Engineer: The target is a bacterial HicB family protein, a predicted nuclease of the RNase H fold: MNSYLHYKDYIGSVVFSEDDEVFHGKVIGIKDLLSFEGDSVSALIEDFHDAIDEYLEYCNENGKKPEKPFKGSFNVRIQPDLHRAAALAASASGKTLNAFVEDAIRLNIINTEQQ

The starting antibody Fv is: VH: EVQLVESGGGLVQPGGSLRLSCAASGFIFILYEMNWVRQAPGKGLEWVGEIDNEVQDYTTHYAESVKGRFTISRDDSKNSLYLQMNSLKTEDTAVYYCARLQDASALKPFFKGQKLPWGQGTTVTVSS VL: DIVMTQTPLSLSVTPGQPASISCKSSQSLEGKHIPANLNWVLQKPGQSPQRLIYEVSNRDSGVPDRFSGSGSGTDFTLKISRVEAEDVGVYYCMQGNIGYTFGQGTKLEIK

This is the structural model for those sequences.
């Protein structure tokens, strides 16, 4: 399960790099490039907050509207029979329903964009 | 497969108006920021402006040279991008391209470094 | 607007020889947390422009590895390790940090 950081409606994803001996992070759900890092949990969180505050100030200083992030959570309504089938298929594949649906969305996007 | 096709170019007098269209196909148009770029005869590329997607409230930004005269819009139901050009000047004579200049953020983890589509261009000539 | 300045504006190269193009921005394209969004675009004769390099140093799919980008801050470079006939055209740097701005272009020709 991925751990996410949240600050001022922005979301940060984190990975540990053994080679660099640091946590690396990226702000996700926006097209602008933002990164942060830290060698401890508290340093990482502080740098994440600094990155977001810097981004907001950068936008303000340059007359740029800050992007609204996609949060990765939304409500959908699907046919009850399809919901049941998805739940059973996810279980049979050793996945949560969320993971199964995310994979299906990923595959659909890949198929649409690749030709 | 992936295509951007501009149309609506032509000859127009200074002070006149013209509306360009760009039809997109082969990709999920609503995910992307879209751009207009122009190239005057024998000159370099000049960014005209951008319009972001619905999540970003269709926010627009323009080059200083066209602010107040040009308006970018999009119709996501028609996969179409538009450029309304008013108060045209001879300096606006150029080939106008519609283009994607950046990958969508939602797709960067999946599709980094893909070729970004540009149209073939449509020619606008502003002359007396 | 951020101004992008390219040098040289014209380059004539013997096939097989290296080429180098410099691009300088009027302000830094990066900060501690905001990486530079510096791109290189090629317009071959009679064609629409196409991106070669994104985010300073990353090649787009299908771009030969003889093309490399580097740089930071305000100073960026595109290098072609061995120029080939198909490389002729006009090369632009383009910043994407605040709107977009192209450099003036560098015309590469074969000697």

How does it sit?

Analyst: All structures and effects here come from computer modelling of the interface, not from measurement. Numbering is sequential along each chain. VH surrounds target Lys31 and reaches the Lys65 loop and Glu113 helix. VL lies against the target's Ser35 strand and the helical face from Asp47 to Asn62.

Engineer: Evaluate VH Q102G + VL I98S: better, worse or equivalent? VH Gln102 hydrogen-bonds to target Lys31's backbone, and VL Ile98 rests against target Tyr58 and Asn62.

Analyst: A far worse binder, by prediction. The mutant has no reliable pose, so contacts cannot tell us which mutation is responsible.

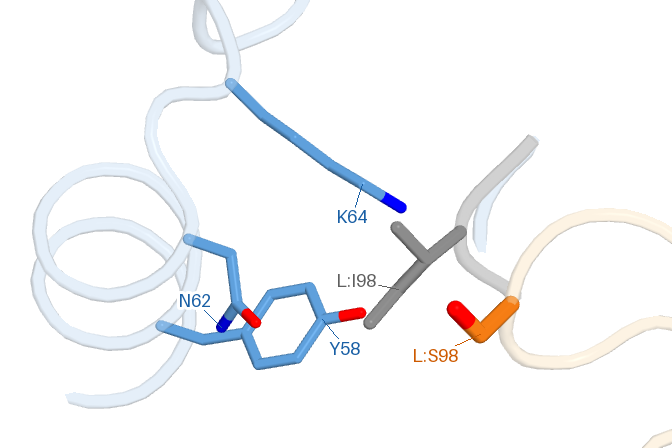
VL I98S, with the old side chain gray, the new one orange, and target Tyr58, Asn62 and Lys64 blue. Each close-up shows one of several predicted models, with close polar atoms joined by dashes; the text counts only contacts that most of the models share.

Engineer: With only VL G31S + VL I98Q, would binding stay the same? Gly31 grazes target Glu54, while Ile98 meets target Tyr58 and Asn62.

Analyst: No, it is predicted to decrease. The placement is again too uncertain to explain why.

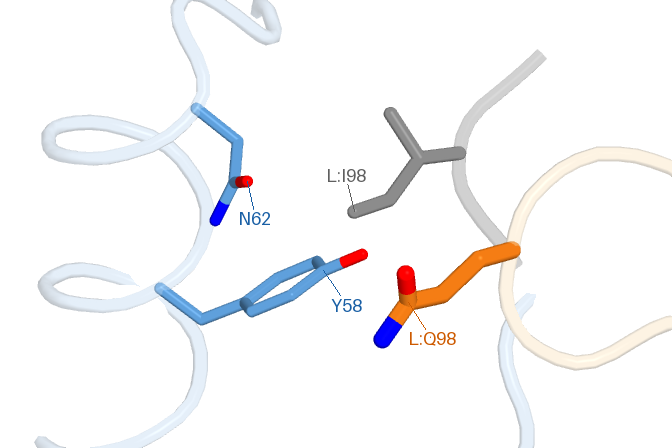
VL I98Q beside target Tyr58 and Asn62.

Engineer: Would I regret ordering VH P109E + VL G31T? VH Pro109 has no lasting target contact, and VL Gly31 just brushes target Glu54.

Analyst: No, predicted binding improves, and this becomes the parent. VL Thr31 hydrogen-bonds to target Glu54, while VH Glu109 finds no stable partner. VH Gln102 gains packing against target Lys31, as do VH Leu107 and Phe111 against target Ile109, though VL Ile34 leaves target Leu34. The new hydroxyl may help, but neither mutation is isolated.

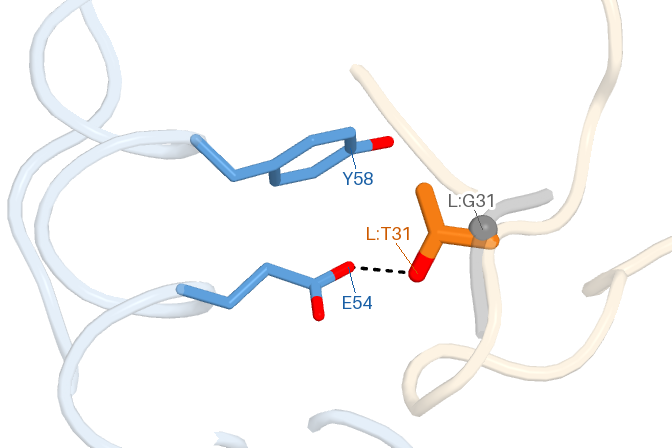
VL G31T with target Glu54 and Tyr58.

Engineer: How does VL I98S alone rate? It replaces the isoleucine lying against target Tyr58 and Asn62.

Analyst: Worse in predicted binding. Serine hardly reaches Tyr58, and VH loses some packing on target Lys31, Lys65 and Ile109. It is probably too small and polar to cover the aromatic ring.

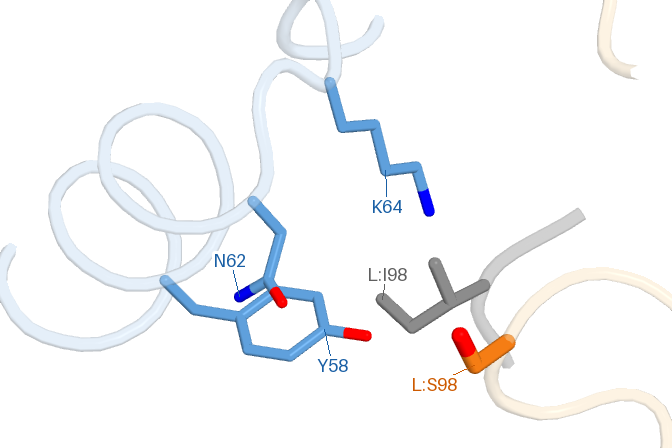
VL I98S near target Tyr58, Asn62 and Lys64.

Engineer: VL Ile34 also leans on target Tyr58. If VL I34V were the only change, would binding hold?

Analyst: No, it is expected to fall. Valine only skims target Leu33 and Leu34, and target Glu54 loses its hydrogen bond from VL Thr31 and packing from VL His33. Isoleucine's extra carbon may help seat the whole loop.

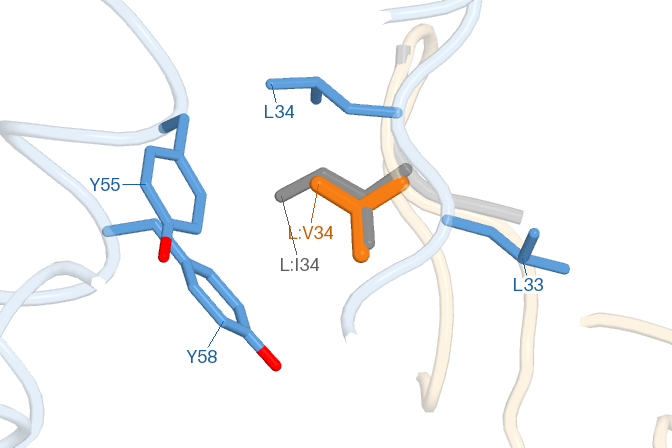
VL I34V among target Leu33, Leu34, Tyr55 and Tyr58.

Engineer: Is VH D57E an order I'd regret? Asp57 forms a salt bridge with target Lys65.

Analyst: Not really; modelled binding is about unchanged, and the parent stays. Glutamate pairs with both target Lys65 and Lys68. Either acid seems adequate beside these flexible lysines.

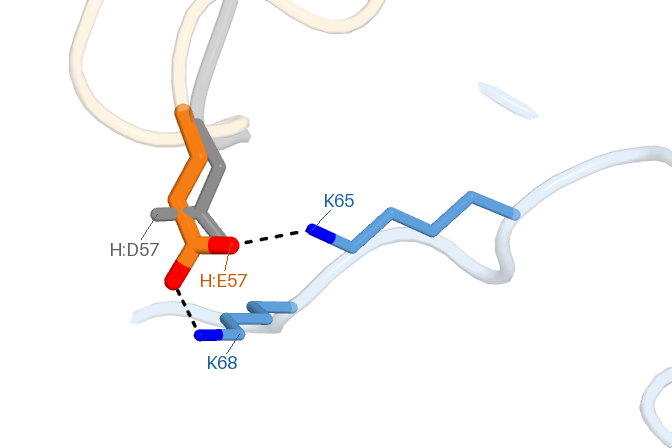
VH D57E with target Lys65 and Lys68.

Engineer: Evaluate VL I34L + VL N97L. Ile34 contacts target Tyr58, and Asn97 lightly touches target Tyr58 and Lys64.

Analyst: A worse binder, as modelled. VL Leu34 meets target Leu34 instead of Tyr58, while VL Leu97 packs against Tyr58 and hydrogen-bonds to it through its backbone. Packing is lost between VL His33 and target Glu54, and between VH Thr59 and target Lys65. Leucine's different branching may unsettle the His33 loop, but either mutation could be responsible.

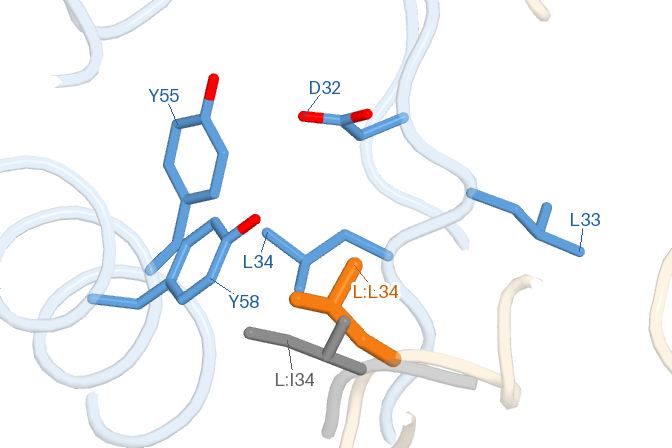
VL I34L among target Leu33, Leu34, Tyr55 and Tyr58.

Engineer: Would VL H33M + VL N37I leave binding the same? His33 pairs backbones with target Ser35, nestles among Phe36, Asp50 and Ala51, and hydrogen-bonds to Asp47 and Glu54. VL Asn37 touches target Leu33.

Analyst: No, predicted binding drops sharply. VL Met33 keeps only packing against target Ala51 and Glu54, and VL Ile37 has no persistent contact. VL Thr31 and Lys32 also lose their bonds to target Glu54 and Asp47. Methionine probably cannot replace a polar ring between those acids, though N37I may contribute.

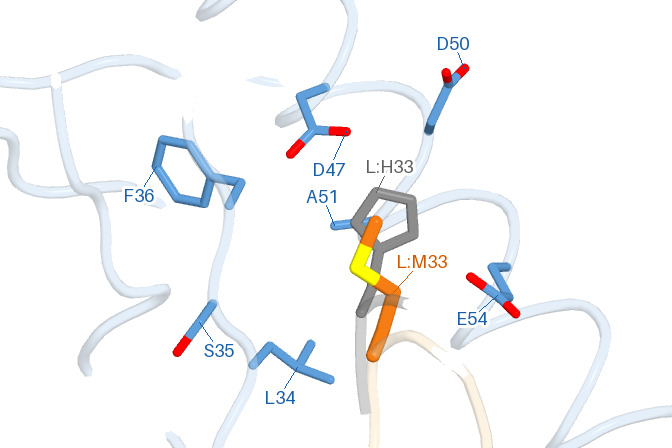
VL H33M with target Ser35, Phe36, Asp47, Ala51 and Glu54.

Engineer: Would I regret VH Y32S + VL I98Y? VH Tyr32 packs against and hydrogen-bonds to target Glu113; VL Ile98 covers target Tyr58 and Asn62.

Analyst: Probably; computed binding gets worse. VH Ser32 loses hold of the target, and VL Tyr98 keeps Tyr58 but not Asn62. VL Asn97 gains a backbone hydrogen bond to Tyr58, but VH packing on target Lys31 and Ile109 thins. The mutations' shares cannot be separated.

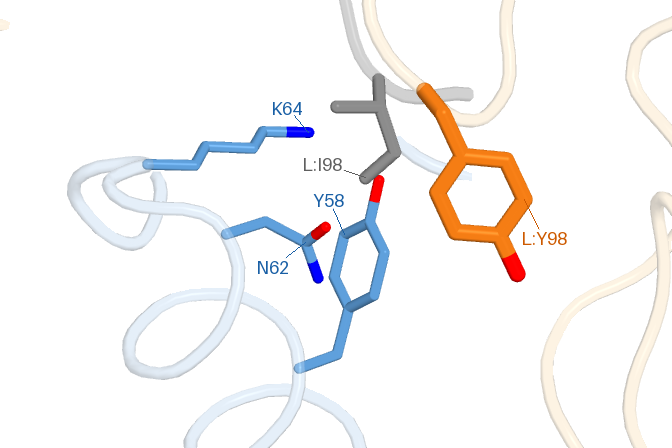
VL I98Y beside target Tyr58, Asn62 and Lys64.

Engineer: VL Pro35 sits against target Leu33. Is VL P35E better, worse or equivalent?

Analyst: A better predicted binder, and the new parent. Glutamate keeps that packing, pairs backbones with target Leu33, hydrogen-bonds to target Ser35 and forms a salt bridge with target Lys26. Among other shifts, VH Glu50 gains a salt bridge to target Lys31. The likely benefit is a complementary charge plus the backbone NH that proline lacks.

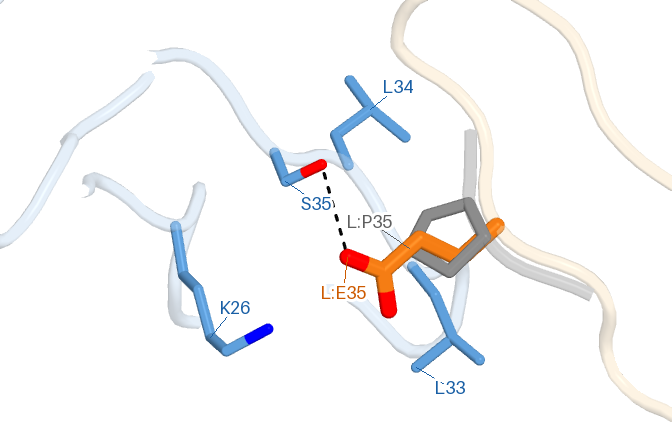
VL P35E with target Lys26, Leu33, Leu34 and Ser35.

Engineer: If VL I98V were the only difference, trimming the side chain on target Tyr58 and Asn62, would binding remain the same?

Analyst: Yes, roughly, in the prediction, so the parent stays. Valine keeps both contacts, though VH Glu33 loses packing on target Lys31. A compact, branched hydrophobe apparently suffices where serine does not.

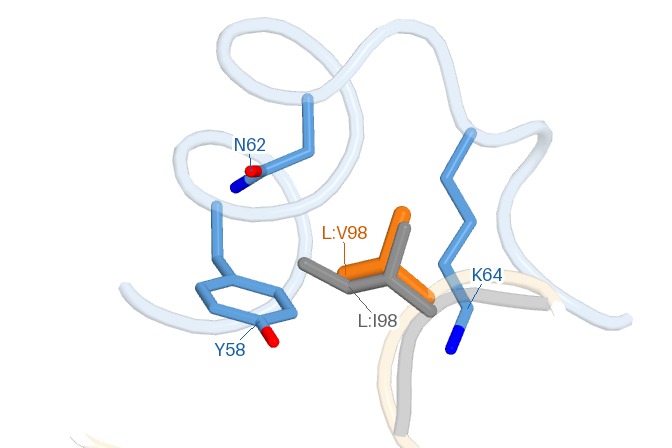
VL I98V near target Tyr58, Asn62 and Lys64.

Engineer: Would ordering VH I28Y be a mistake? Ile28 lies on target Thr112 and Glu113, its backbone hydrogen-bonding to the latter.

Analyst: Not really; expected binding is about level, and the parent is kept. Tyrosine preserves those contacts and adds a hydrogen bond to Thr112. Lost contacts from VH Glu33 to target Lys31 and VH Lys108 to target Ile30 may offset that.

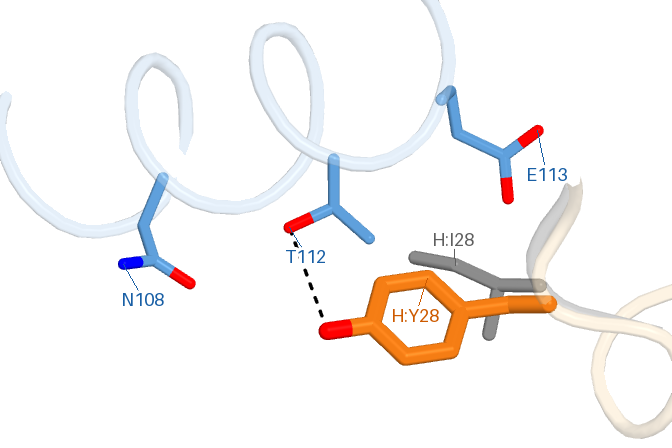
VH I28Y with target Asn108, Thr112 and Glu113.

Engineer: Evaluate VH Y32W, which replaces the tyrosine touching and hydrogen-bonding to target Glu113.

Analyst: About equivalent in predicted binding, and not carried forward. Tryptophan makes no consistent contact, and VH Leu107 also leaves Glu113, suggesting the tyrosine's bond is dispensable.

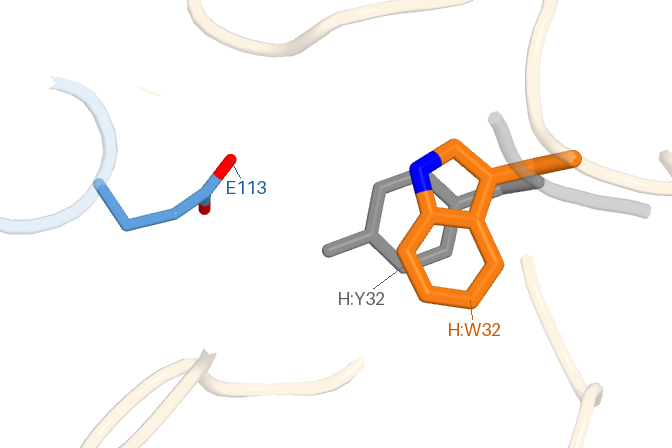
VH Y32W beside target Glu113.

Engineer: Would binding hold with VH I28L + VL E35P? VH Ile28 contacts target Thr112 and Glu113; VL Glu35 engages target Lys26, Leu33 and Ser35.

Analyst: No, it is predicted to weaken. VH Leu28 keeps Thr112 and the backbone bond but stops packing against Glu113. VL Pro35 retains only its packing on Leu33. Proline probably explains much of this, given the earlier single mutant.

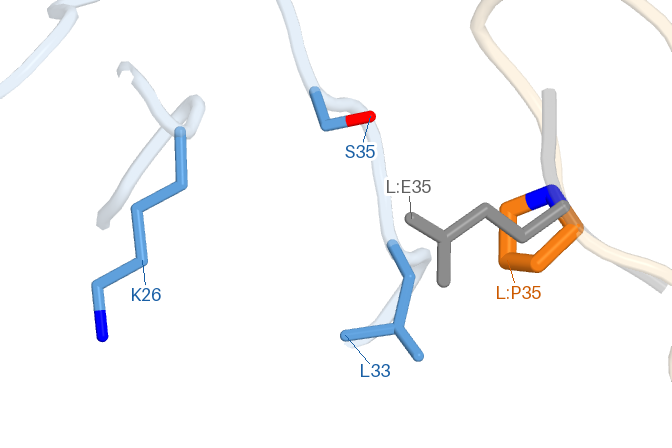
VL E35P with target Lys26, Leu33 and Ser35.

Engineer: Which design ranks best overall?

Analyst: The parent carrying VH P109E + VL G31T + VL P35E. Its predicted binding is far better than the starting design's, with moderate confidence in the interface: VH: EVQLVESGGGLVQPGGSLRLSCAASGFIFILYEMNWVRQAPGKGLEWVGEIDNEVQDYTTHYAESVKGRFTISRDDSKNSLYLQMNSLKTEDTAVYYCARLQDASALKEFFKGQKLPWGQGTTVTVSS VL: DIVMTQTPLSLSVTPGQPASISCKSSQSLETKHIEANLNWVLQKPGQSPQRLIYEVSNRDSGVPDRFSGSGSGTDFTLKISRVEAEDVGVYYCMQGNIGYTFGQGTKLEIK

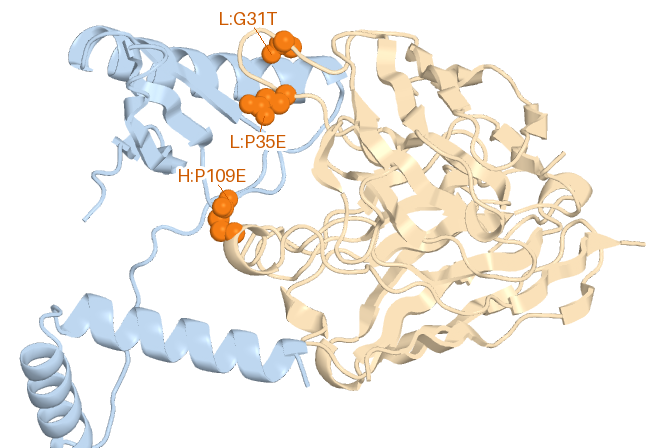
The whole complex, target pale blue and binder pale orange, with VH P109E, VL G31T and VL P35E as orange spheres.

Engineer: What does this target want from a binder?

Analyst: The predictions favor VL Glu35, offering an acid to target Lys26 and a backbone bond to target Leu33. Around target Tyr58 they favor branched hydrophobes: isoleucine at VL 34, and isoleucine or valine at VL 98. Paired mutations support VL His33 between target Asp47 and Glu54, and VL Thr31 together with VH Glu109.

VH supplies acids to target Lys31, Lys65 and Lys68, and hydrophobes around target Ile109 and Ile110, though most of these are never varied. It tolerates Glu57, Tyr28 or Trp32 without clear gain. The predictions argue against VL Pro35, Val34 and Ser98, and against disturbing the polar network around VL His33.